The starting design is an antibody Fv that sits against the strands and neighbouring loops of an archaeal SWIM-type domain-containing protein, mostly through its heavy chain.

Target: MSASTVRKAKKLVEEGNVIKIDDELFQVRSSSDPEKSYMVTLDSCDCLGYKNFYKFHHGKGLKANCSHLEAVRIFLQG

Starting design: VH: QVQLVQSGAEVKKPGASVKVSCKASGYTFTEYPMHWVRQAPGQGLEWMGYILASLDQIKYNEKFRGKATMTSDTSASTAYMELSSLRSDDTAVYYCARYDPTIPTIKYWGQGTTVTVSS VL: DIVMTQSPSTLSASVGDRVTITCKASQDIKNGLAWYQQKPGKAPKLLISDASTLQSGVPSRFSGSGSGTEFTLTISSLQPDDFATYFCQQKKETPLTFGQGTKLEIK

The predicted pose of the binder on its target:
Amino acid sequence: MSASTVRKAKKLVEEGNVIKIDDELFQVRSSSDPEKSYMVTLDSCDCLGYKNFYKFHHGKGLKANCSHLEAVRIFLQG
Amino acid sequence: QVQLVQSGAEVKKPGASVKVSCKASGYTFTEYPMHWVRQAPGQGLEWMGYILASLDQIKYNEKFRGKATMTSDTSASTAYMELSSLRSDDTAVYYCARYDPTIPTIKYWGQGTTVTVSS
Amino acid sequence: DIVMTQSPSTLSASVGDRVTITCKASQDIKNGLAWYQQKPGKAPKLLISDASTLQSGVPSRFSGSGSGTEFTLTISSLQPDDFATYFCQQKKETPLTFGQGTKLEIK
């Protein structure tokens, strides 16, 4: 996981852009577009970054990631 | 503009099943949770669960697990809720409702589908 | 499950009155509360989100306040169009839960 991904994720949490819907579903607001949000589960996201990672690595034993999914993980630790 | 159009009223006998539809327009159907809420006659609102097609995520209120089955047809932009083994206390108005992430909360509601279960 | 308790269950009031409806949560929900208006035969209409944020197109005579476990909906000068049933709803956690409703009647 890149240091850039972790920095973006921390900023999303710090700016209050992670919203819990339930124990397994979250909304993460885009920091660059206030009208965009992404739906995020504990292990998936509907953003293009996650979809591209999943598409490229599906079936290779690697778990997909993105800054939104990492933001949810950080959010849940605090 | 967001619109949610539900199927028409149903009258069923105990033991039957019913499938209520909710056709969405004015937005990308797969990107937002679709909620289901019921209202029994003269009573308050009860949240039944949601379905989110983009992530294959379904959440049921445990009260309705086994009673309700939520599905969707993404090509038709339509959510469904099936109620099984109907009883008289399943008589209610059933609403579909869409989460609005900009608010955030449930904002857009279908017109409701009345399901009447009588012997 | 978070229990939402509204009071009063029924409220009789006259046009022009100031009306207050209270909603209590069984645990801290911060500002995770919405208010809905429902008229007979119609779907609920969102009035207020996040305890106090008035929705576009909702008259300014409606206001919401509170945080934590106690919330109020206030109508500052009651109009004929306001006779309806009002529900609070918490969004802190699933299952999402509603108050039992407050029926606002003319008189």
């Amino acid at each position: 996981m890149s240091a850039s991904t972790v920095r973006k994720a921390k900023k999303l949490v710090e700016e209050g852009n992670v919203i819990k819907i339930d124990d397994e579903l979250f909304q993460v607001r885009s920091s660059s577009d206030p009208e965009k949000s992404y739906m995020v589960t504990l292990d998936s996201c509907d953003c293009l970054g996650y979809k591209n990672f999943y598409k490229f690595h599906h079936g290779k034993g690697l778990k997909a990631n993105c800054s939104h999914l990492e933001a949810v993980r950080i959010f849940l630790q605090g | 503009q967001v619109q949610l159009v539900q199927s028409g009223a149903e009258v069923k006998k105990p033991g039957a099943s019913v499938k209520v539809s909710c056709k969405a327009s004015g937005y990308t159907f797969t990107e937002y949770p679709m909620h289901w809420v019921r209202q029994a006659p003269g009573q308050g609102l009860e949240w039944m669960g949601y379905i989110l097609a983009s992530l294959d995520q379904i959440k049921y209120n445990e009260k309705f697990r086994g009673k309700a089955t939520m599905t969707s047809d993404t090509s038709a932009s339509t959510a469904y809720m099936e109620l099984s083994s109907l009883r008289s206390d399943d008589t209610a108005v059933y609403y579909c409702a869409r989460y609005d992430p900009t608010i955030p909360t449930i904002k857009y509601w279908g017109q409701g589908t009345t399901v009447t279960v009588s012997s | 499950d978070i229990v939402m308790t509204q009071s009063p269950s029924t409220l009789s009031a006259s046009v022009g009155d100031r009306v207050t409806i209270t909603c209590k949560a069984s645990q801290d929900i911060k500002n995770g509360l919405a208010w809905y208006q429902q008229k007979p035969g119609k779907a609920p209409k969102l009035l207020i989100s996040d305890a106090s944020t008035l929705q576009s197109g909702v008259p300014s005579r409606f206001s919401g306040s509170g945080s934590g476990t106690e919330f109020t909906l206030t109508i500052s000068s009651l109009q004929p169009d306001d006779f309806a049933t009002y529900f609070c709803q918490q969004k802190k956690e699933t299952p999402l839960t509603f108050g039992q409703g407050t029926k606002l009647e003319i008189k």

With each chain numbered sequentially, heavy-chain Tyr50, Leu52, Ser54, Leu55 and Gln57 in CDR-H2 cover a patch around target Asp22, Leu25, Met39 and Asp46. In CDR-H3, heavy-chain Tyr99, Pro101 and Pro104 reach target Ile19, Ile21 and Gln27. Heavy-chain Pro33 rests on target Met39, and light-chain Thr94 on target Asp22.

All structures and binding outcomes here are computed, not measured. Each candidate is compared with the template, the best design so far.

## Light-chain Lys92→Glu

Does this mutation leave binding better or worse?

Result: Better, by prediction, and Glu92 enters the template. Neither residue makes steady contact with the target from this CDR-L3 position, so contacts do not explain why reversing the charge helps.

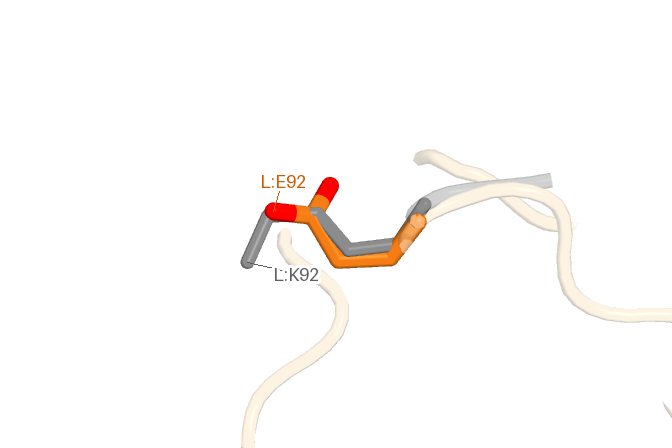
Light-chain Lys92→Glu, with the old side chain gray and the new orange; target residues, blue in close-ups, are too distant to appear. Throughout, dashed lines are the polar contacts of just the one model drawn; the description keeps to bonds found in a majority of the models.

## Heavy-chain Pro101→Lys

Does lysine here leave binding unchanged?

Result: No, predicted binding goes up, and Lys101 is kept. It preserves proline's backbone hydrogen bond and packing with target Gln27, while also lying against Ser37 and Met39 and hydrogen-bonding to the Ser37 backbone. A long chain with a donor at its tip seems to suit this surface. Meanwhile, heavy-chain Lys59 meets target Asp22, and heavy-chain Tyr99 leaves target Met39.

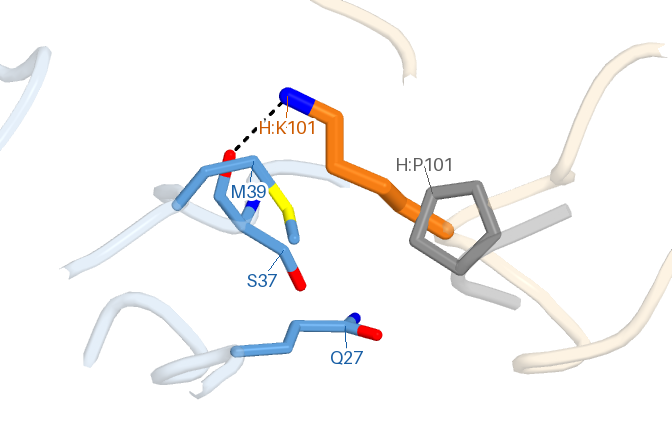
Heavy-chain Pro101→Lys beside target Gln27, Ser37 and Met39.

## Heavy-chain Leu52→Phe

If we introduce phenylalanine, should we expect improvement?

Result: No, expect a steep decline. Leucine touches target Leu25 and Met39, whereas phenylalanine keeps only Met39. Heavy-chain Ser54 also loses its hydrogen bond to target Asp46, and heavy-chain Leu55 parts from target Met39 and Val40, suggesting that the bulkier ring disturbs the loop's fit.

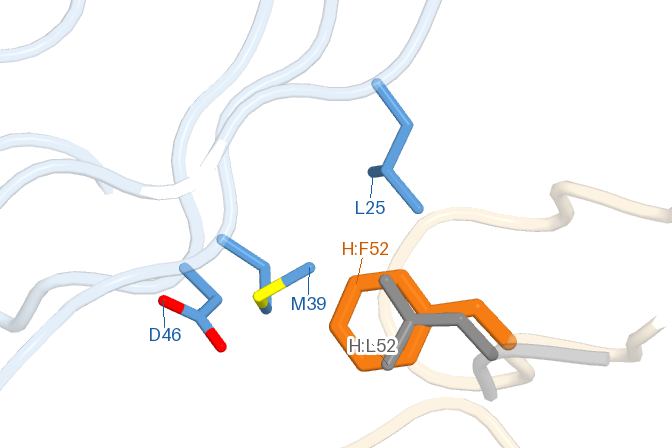
Heavy-chain Leu52→Phe with target Leu25, Met39 and Asp46.

## Heavy-chain Lys101→Leu

Consider leucine here: does binding drop?

Result: Yes, modelled binding drops. Leucine retains the contacts with target Gln27 and still touches Ser37, but misses Met39. Its side chain also cannot hydrogen-bond to the Ser37 backbone, which may account for part of the loss.

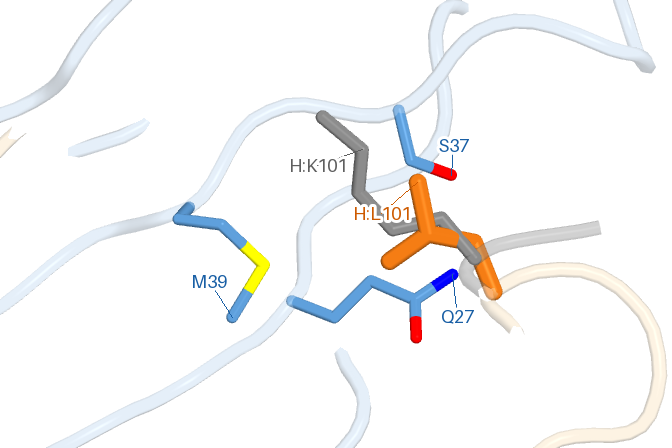
Heavy-chain Lys101→Leu near target Gln27, Ser37 and Met39.

## Heavy-chain Leu55→Tyr

Would this candidate be preferred over the template?

Result: No, the template is predicted to bind far better. Leucine nestles among target Met39, Val40, Thr41, Ser44, Cys45 and Asp46. Tyrosine adds hydrogen bonds to the Met39 and Asp46 backbones but gives up packing against Val40 and Asp46. The antibody shifts, and heavy-chain Tyr99 loses its hold on target Gln27. The ring is probably too large for this niche.

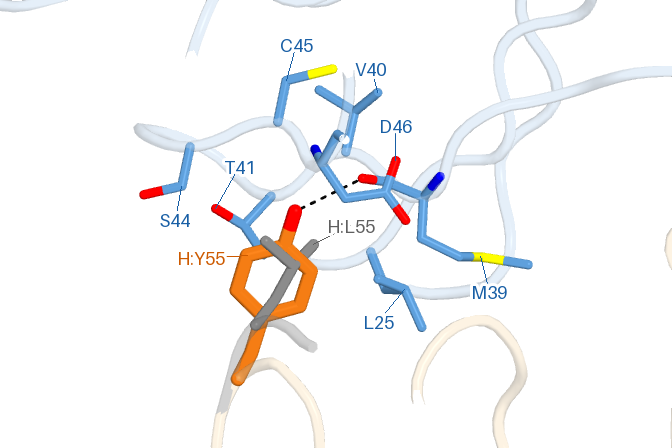
Heavy-chain Leu55→Tyr among target residues including Met39, Val40, Thr41 and Asp46.

## Heavy-chain Tyr50→Leu

Is binding better or worse with leucine here?

Result: Far worse, by prediction. Tyrosine hydrogen-bonds to target Asp22 and lies against Asp22 and Leu25. Leucine has neither the hydroxyl nor the ring, a plausible cause, but this candidate cannot be placed reliably on the target, so its contacts are unknown.

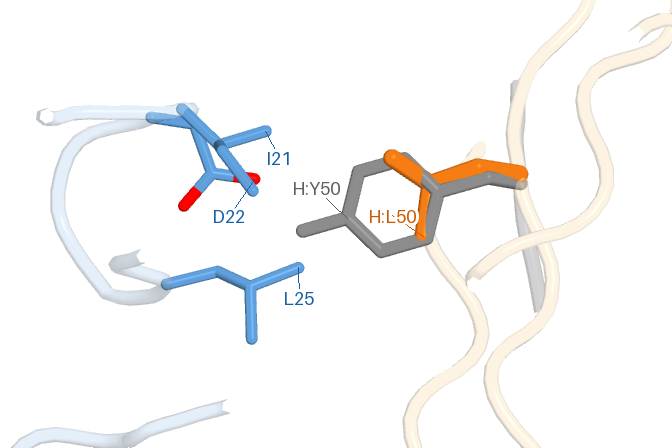
Heavy-chain Tyr50→Leu with target Ile21, Asp22 and Leu25.

## Heavy-chain Lys101→Trp

Does tryptophan leave binding as it is?

Result: No, computed binding goes down. Tryptophan touches all of lysine's partners and spreads onto target Glu35 and Lys36, yet lacks the hydrogen bond to Ser37. As with leucine here, heavy-chain Lys59 loses target Asp22. Broader coverage apparently does not make up for these losses.

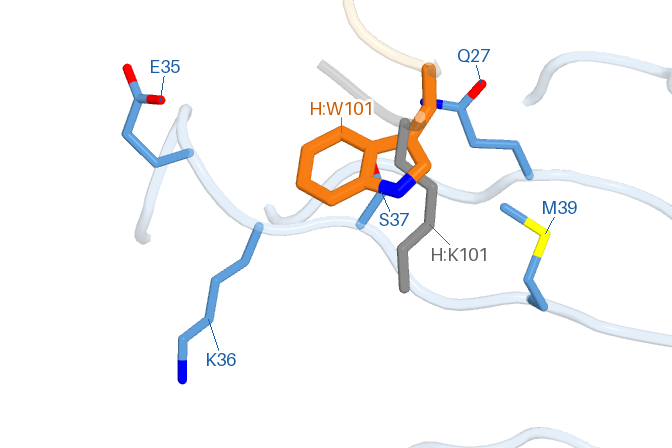
Heavy-chain Lys101→Trp beside target Gln27, Glu35, Lys36, Ser37 and Met39.

## Heavy-chain Gln57→Thr

Should we expect threonine to improve the antibody?

Result: No, expect no meaningful change, and Gln57 stays. Glutamine hydrogen-bonds to target Glu24, while the shorter threonine only grazes target Thr41. That bond seems to contribute little.

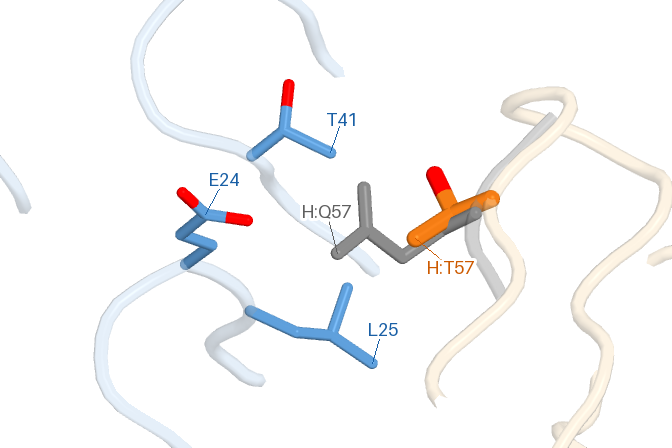
Heavy-chain Gln57→Thr near target Glu24, Leu25 and Thr41.

## Heavy-chain Tyr99→Asn

Judge this candidate: does binding drop?

Result: Yes, predicted binding drops sharply. Tyrosine lies against target Ile21 and Gln27 and hydrogen-bonds to the latter; asparagine, probably too short, makes no lasting contact. Heavy-chain Lys101 gains a salt bridge with target Glu35 but loses its bond to target Ser37, so the change spreads beyond one position.

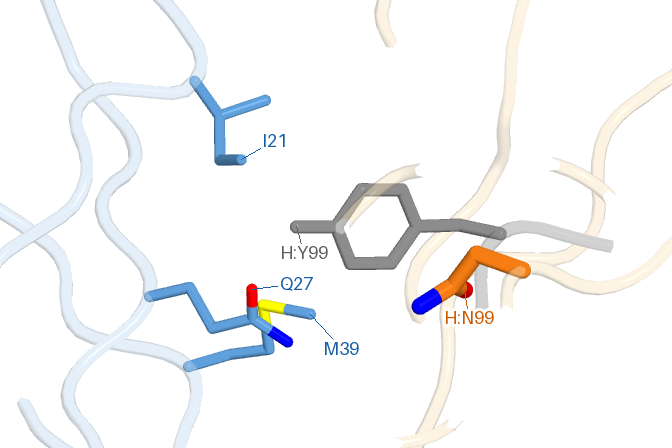
Heavy-chain Tyr99→Asn with target Ile21, Gln27 and Met39.

## Heavy-chain Tyr50→His

Would histidine be the better choice for engaging the target?

Result: No, the template binds better in the model. Histidine keeps the hydrogen bond to target Asp22 but loses the packing against Asp22 and Leu25. The setback is milder than with leucine, suggesting that both the bond and tyrosine's larger ring matter.

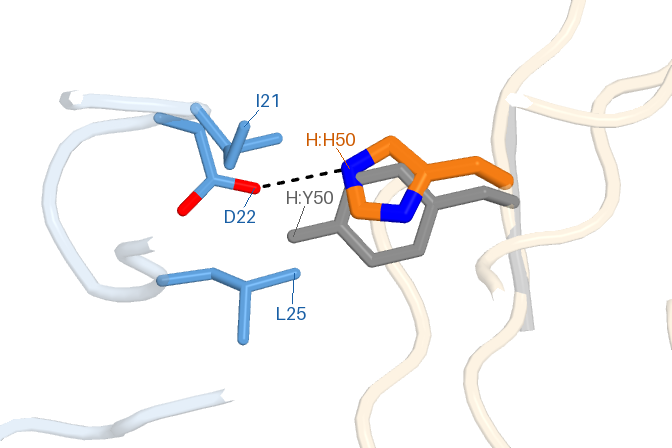
Heavy-chain Tyr50→His beside target Ile21, Asp22 and Leu25.

## Heavy-chain Pro104→Thr

Does this candidate bind better or worse than the template?

Result: Better, as computed, and Thr104 is carried forward. Both residues rest on target Ile19, while heavy-chain Gln57 now regains contact with target Thr41. Removing proline's rigid ring may let the loop settle more favorably, though the contacts offer little explanation.

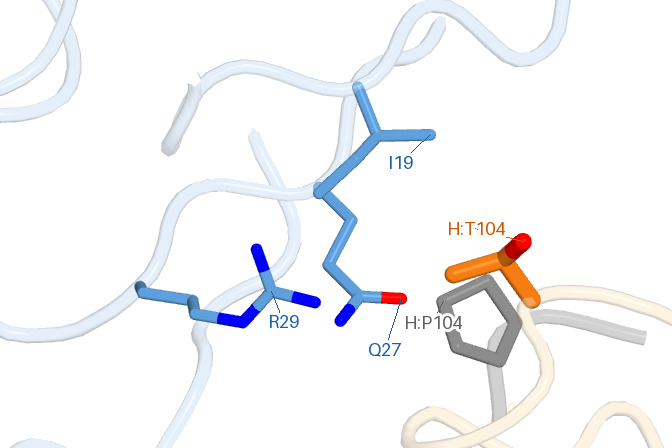
Heavy-chain Pro104→Thr near target Ile19, Gln27 and Arg29.

## Heavy-chain Tyr99→Leu

Is binding unchanged with leucine here?

Result: No, predicted binding falls a long way. Leucine loses tyrosine's hydrogen bond to target Gln27 and only brushes Ile21. Together with the asparagine candidate, this suggests that the position needs reach, packing surface and a polar tip at once.

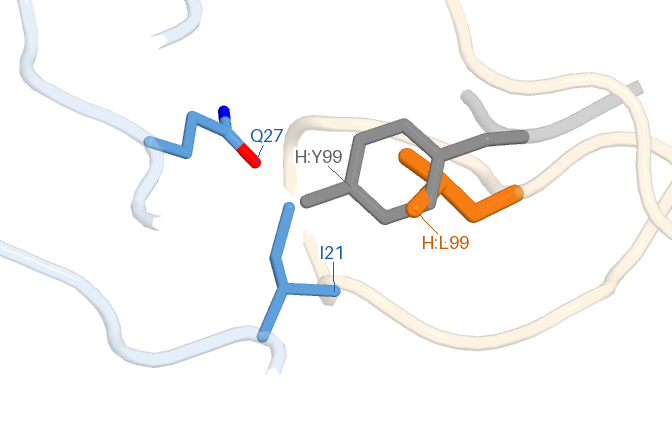
Heavy-chain Tyr99→Leu with target Ile21 and Gln27.

## Heavy-chain Lys101→Pro

If we restore proline, should we expect improvement?

Result: No, expect a decline. Of lysine's contacts, only the backbone hydrogen bond to target Gln27 survives. Every residue tried here makes that bond, so lysine's advantage likely lies in its side chain, the only one that hydrogen-bonds to target Ser37.

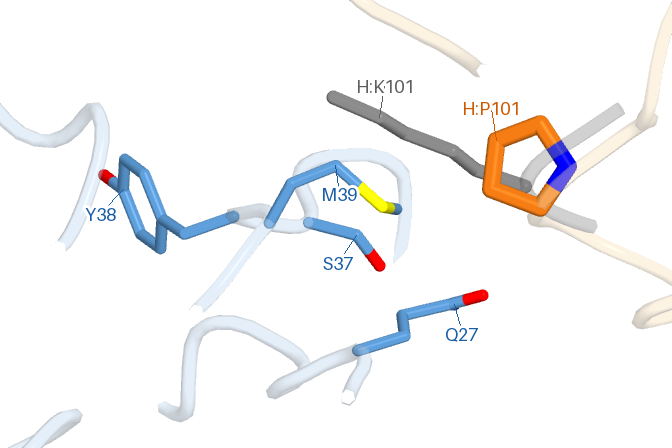
Heavy-chain Lys101→Pro beside target Gln27, Ser37, Tyr38 and Met39.

## Light-chain Ile29→Val

Does binding drop with valine here?

Result: No, modelled binding holds steady, and Ile29 stays. Neither residue has a stable target contact from CDR-L1, consistent with one less carbon making little difference.

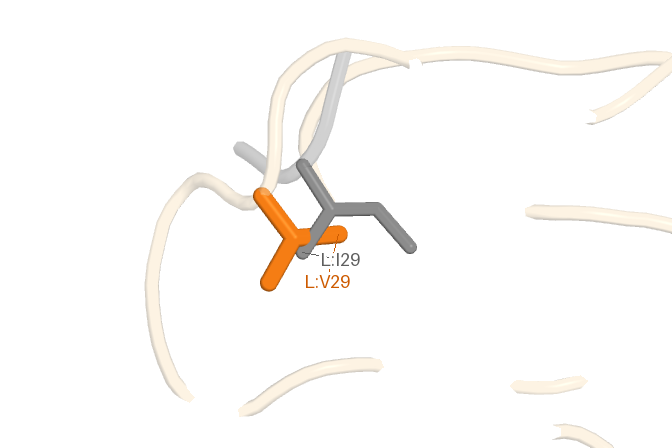
Light-chain Ile29→Val, with no target residue near enough to draw.

## Heavy-chain Thr104→Lys

Would lysine be preferred over the template's threonine?

Result: No, neither is predicted to bind better, so Thr104 remains. Both lean on target Ile19. Their similar performance hints that the earlier gain comes from removing proline more than from any feature of threonine.

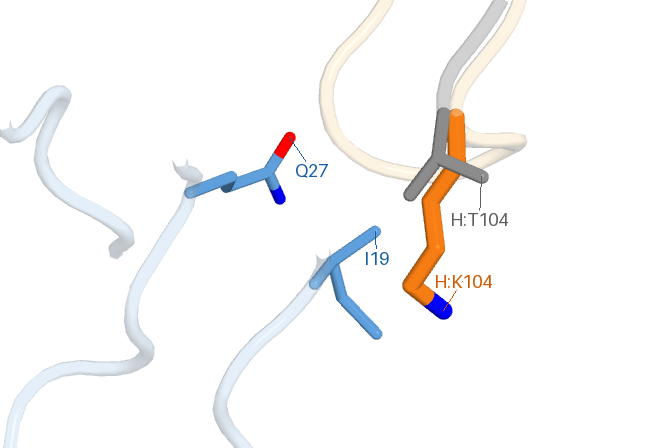
Heavy-chain Thr104→Lys near target Ile19 and Gln27.

## What the target wants

The best design carries light-chain Lys92→Glu with heavy-chain Pro101→Lys and Pro104→Thr. It is predicted to bind far better than the start, with a confidently modelled interface.

Final design: VH: QVQLVQSGAEVKKPGASVKVSCKASGYTFTEYPMHWVRQAPGQGLEWMGYILASLDQIKYNEKFRGKATMTSDTSASTAYMELSSLRSDDTAVYYCARYDKTITTIKYWGQGTTVTVSS VL: DIVMTQSPSTLSASVGDRVTITCKASQDIKNGLAWYQQKPGKAPKLLISDASTLQSGVPSRFSGSGSGTEFTLTISSLQPDDFATYFCQQKEETPLTFGQGTKLEIK

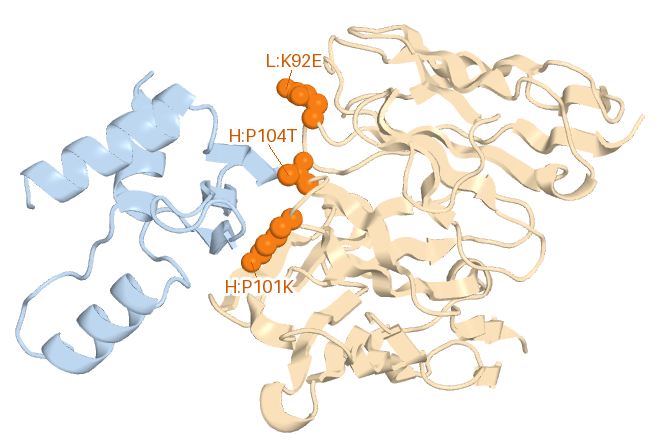
The final complex, with the target pale blue, the antibody pale orange and the mutated side chains as orange spheres.

The predictions favor an interface carried by CDR-H2 and CDR-H3. Tyrosines at heavy-chain 50 and 99 combine ring packing with hydrogen bonds to target Asp22 and Gln27, respectively. Leucines at heavy-chain 52 and 55 fit around target Met39, and lysine at heavy-chain 101 reaches the backbone of target Ser37. Heavy-chain 104 accepts threonine or lysine, and heavy-chain 57 glutamine or threonine. Glutamate is favored over lysine at light-chain 92, for reasons the contacts leave open.

On the heavy chain, the predictions argue most strongly against aromatic bulk at 52 and 55 and smaller substitutes for either tyrosine. They also disfavor proline at 101 or 104, and hydrophobic replacements for Lys101, even one that touches more of the target.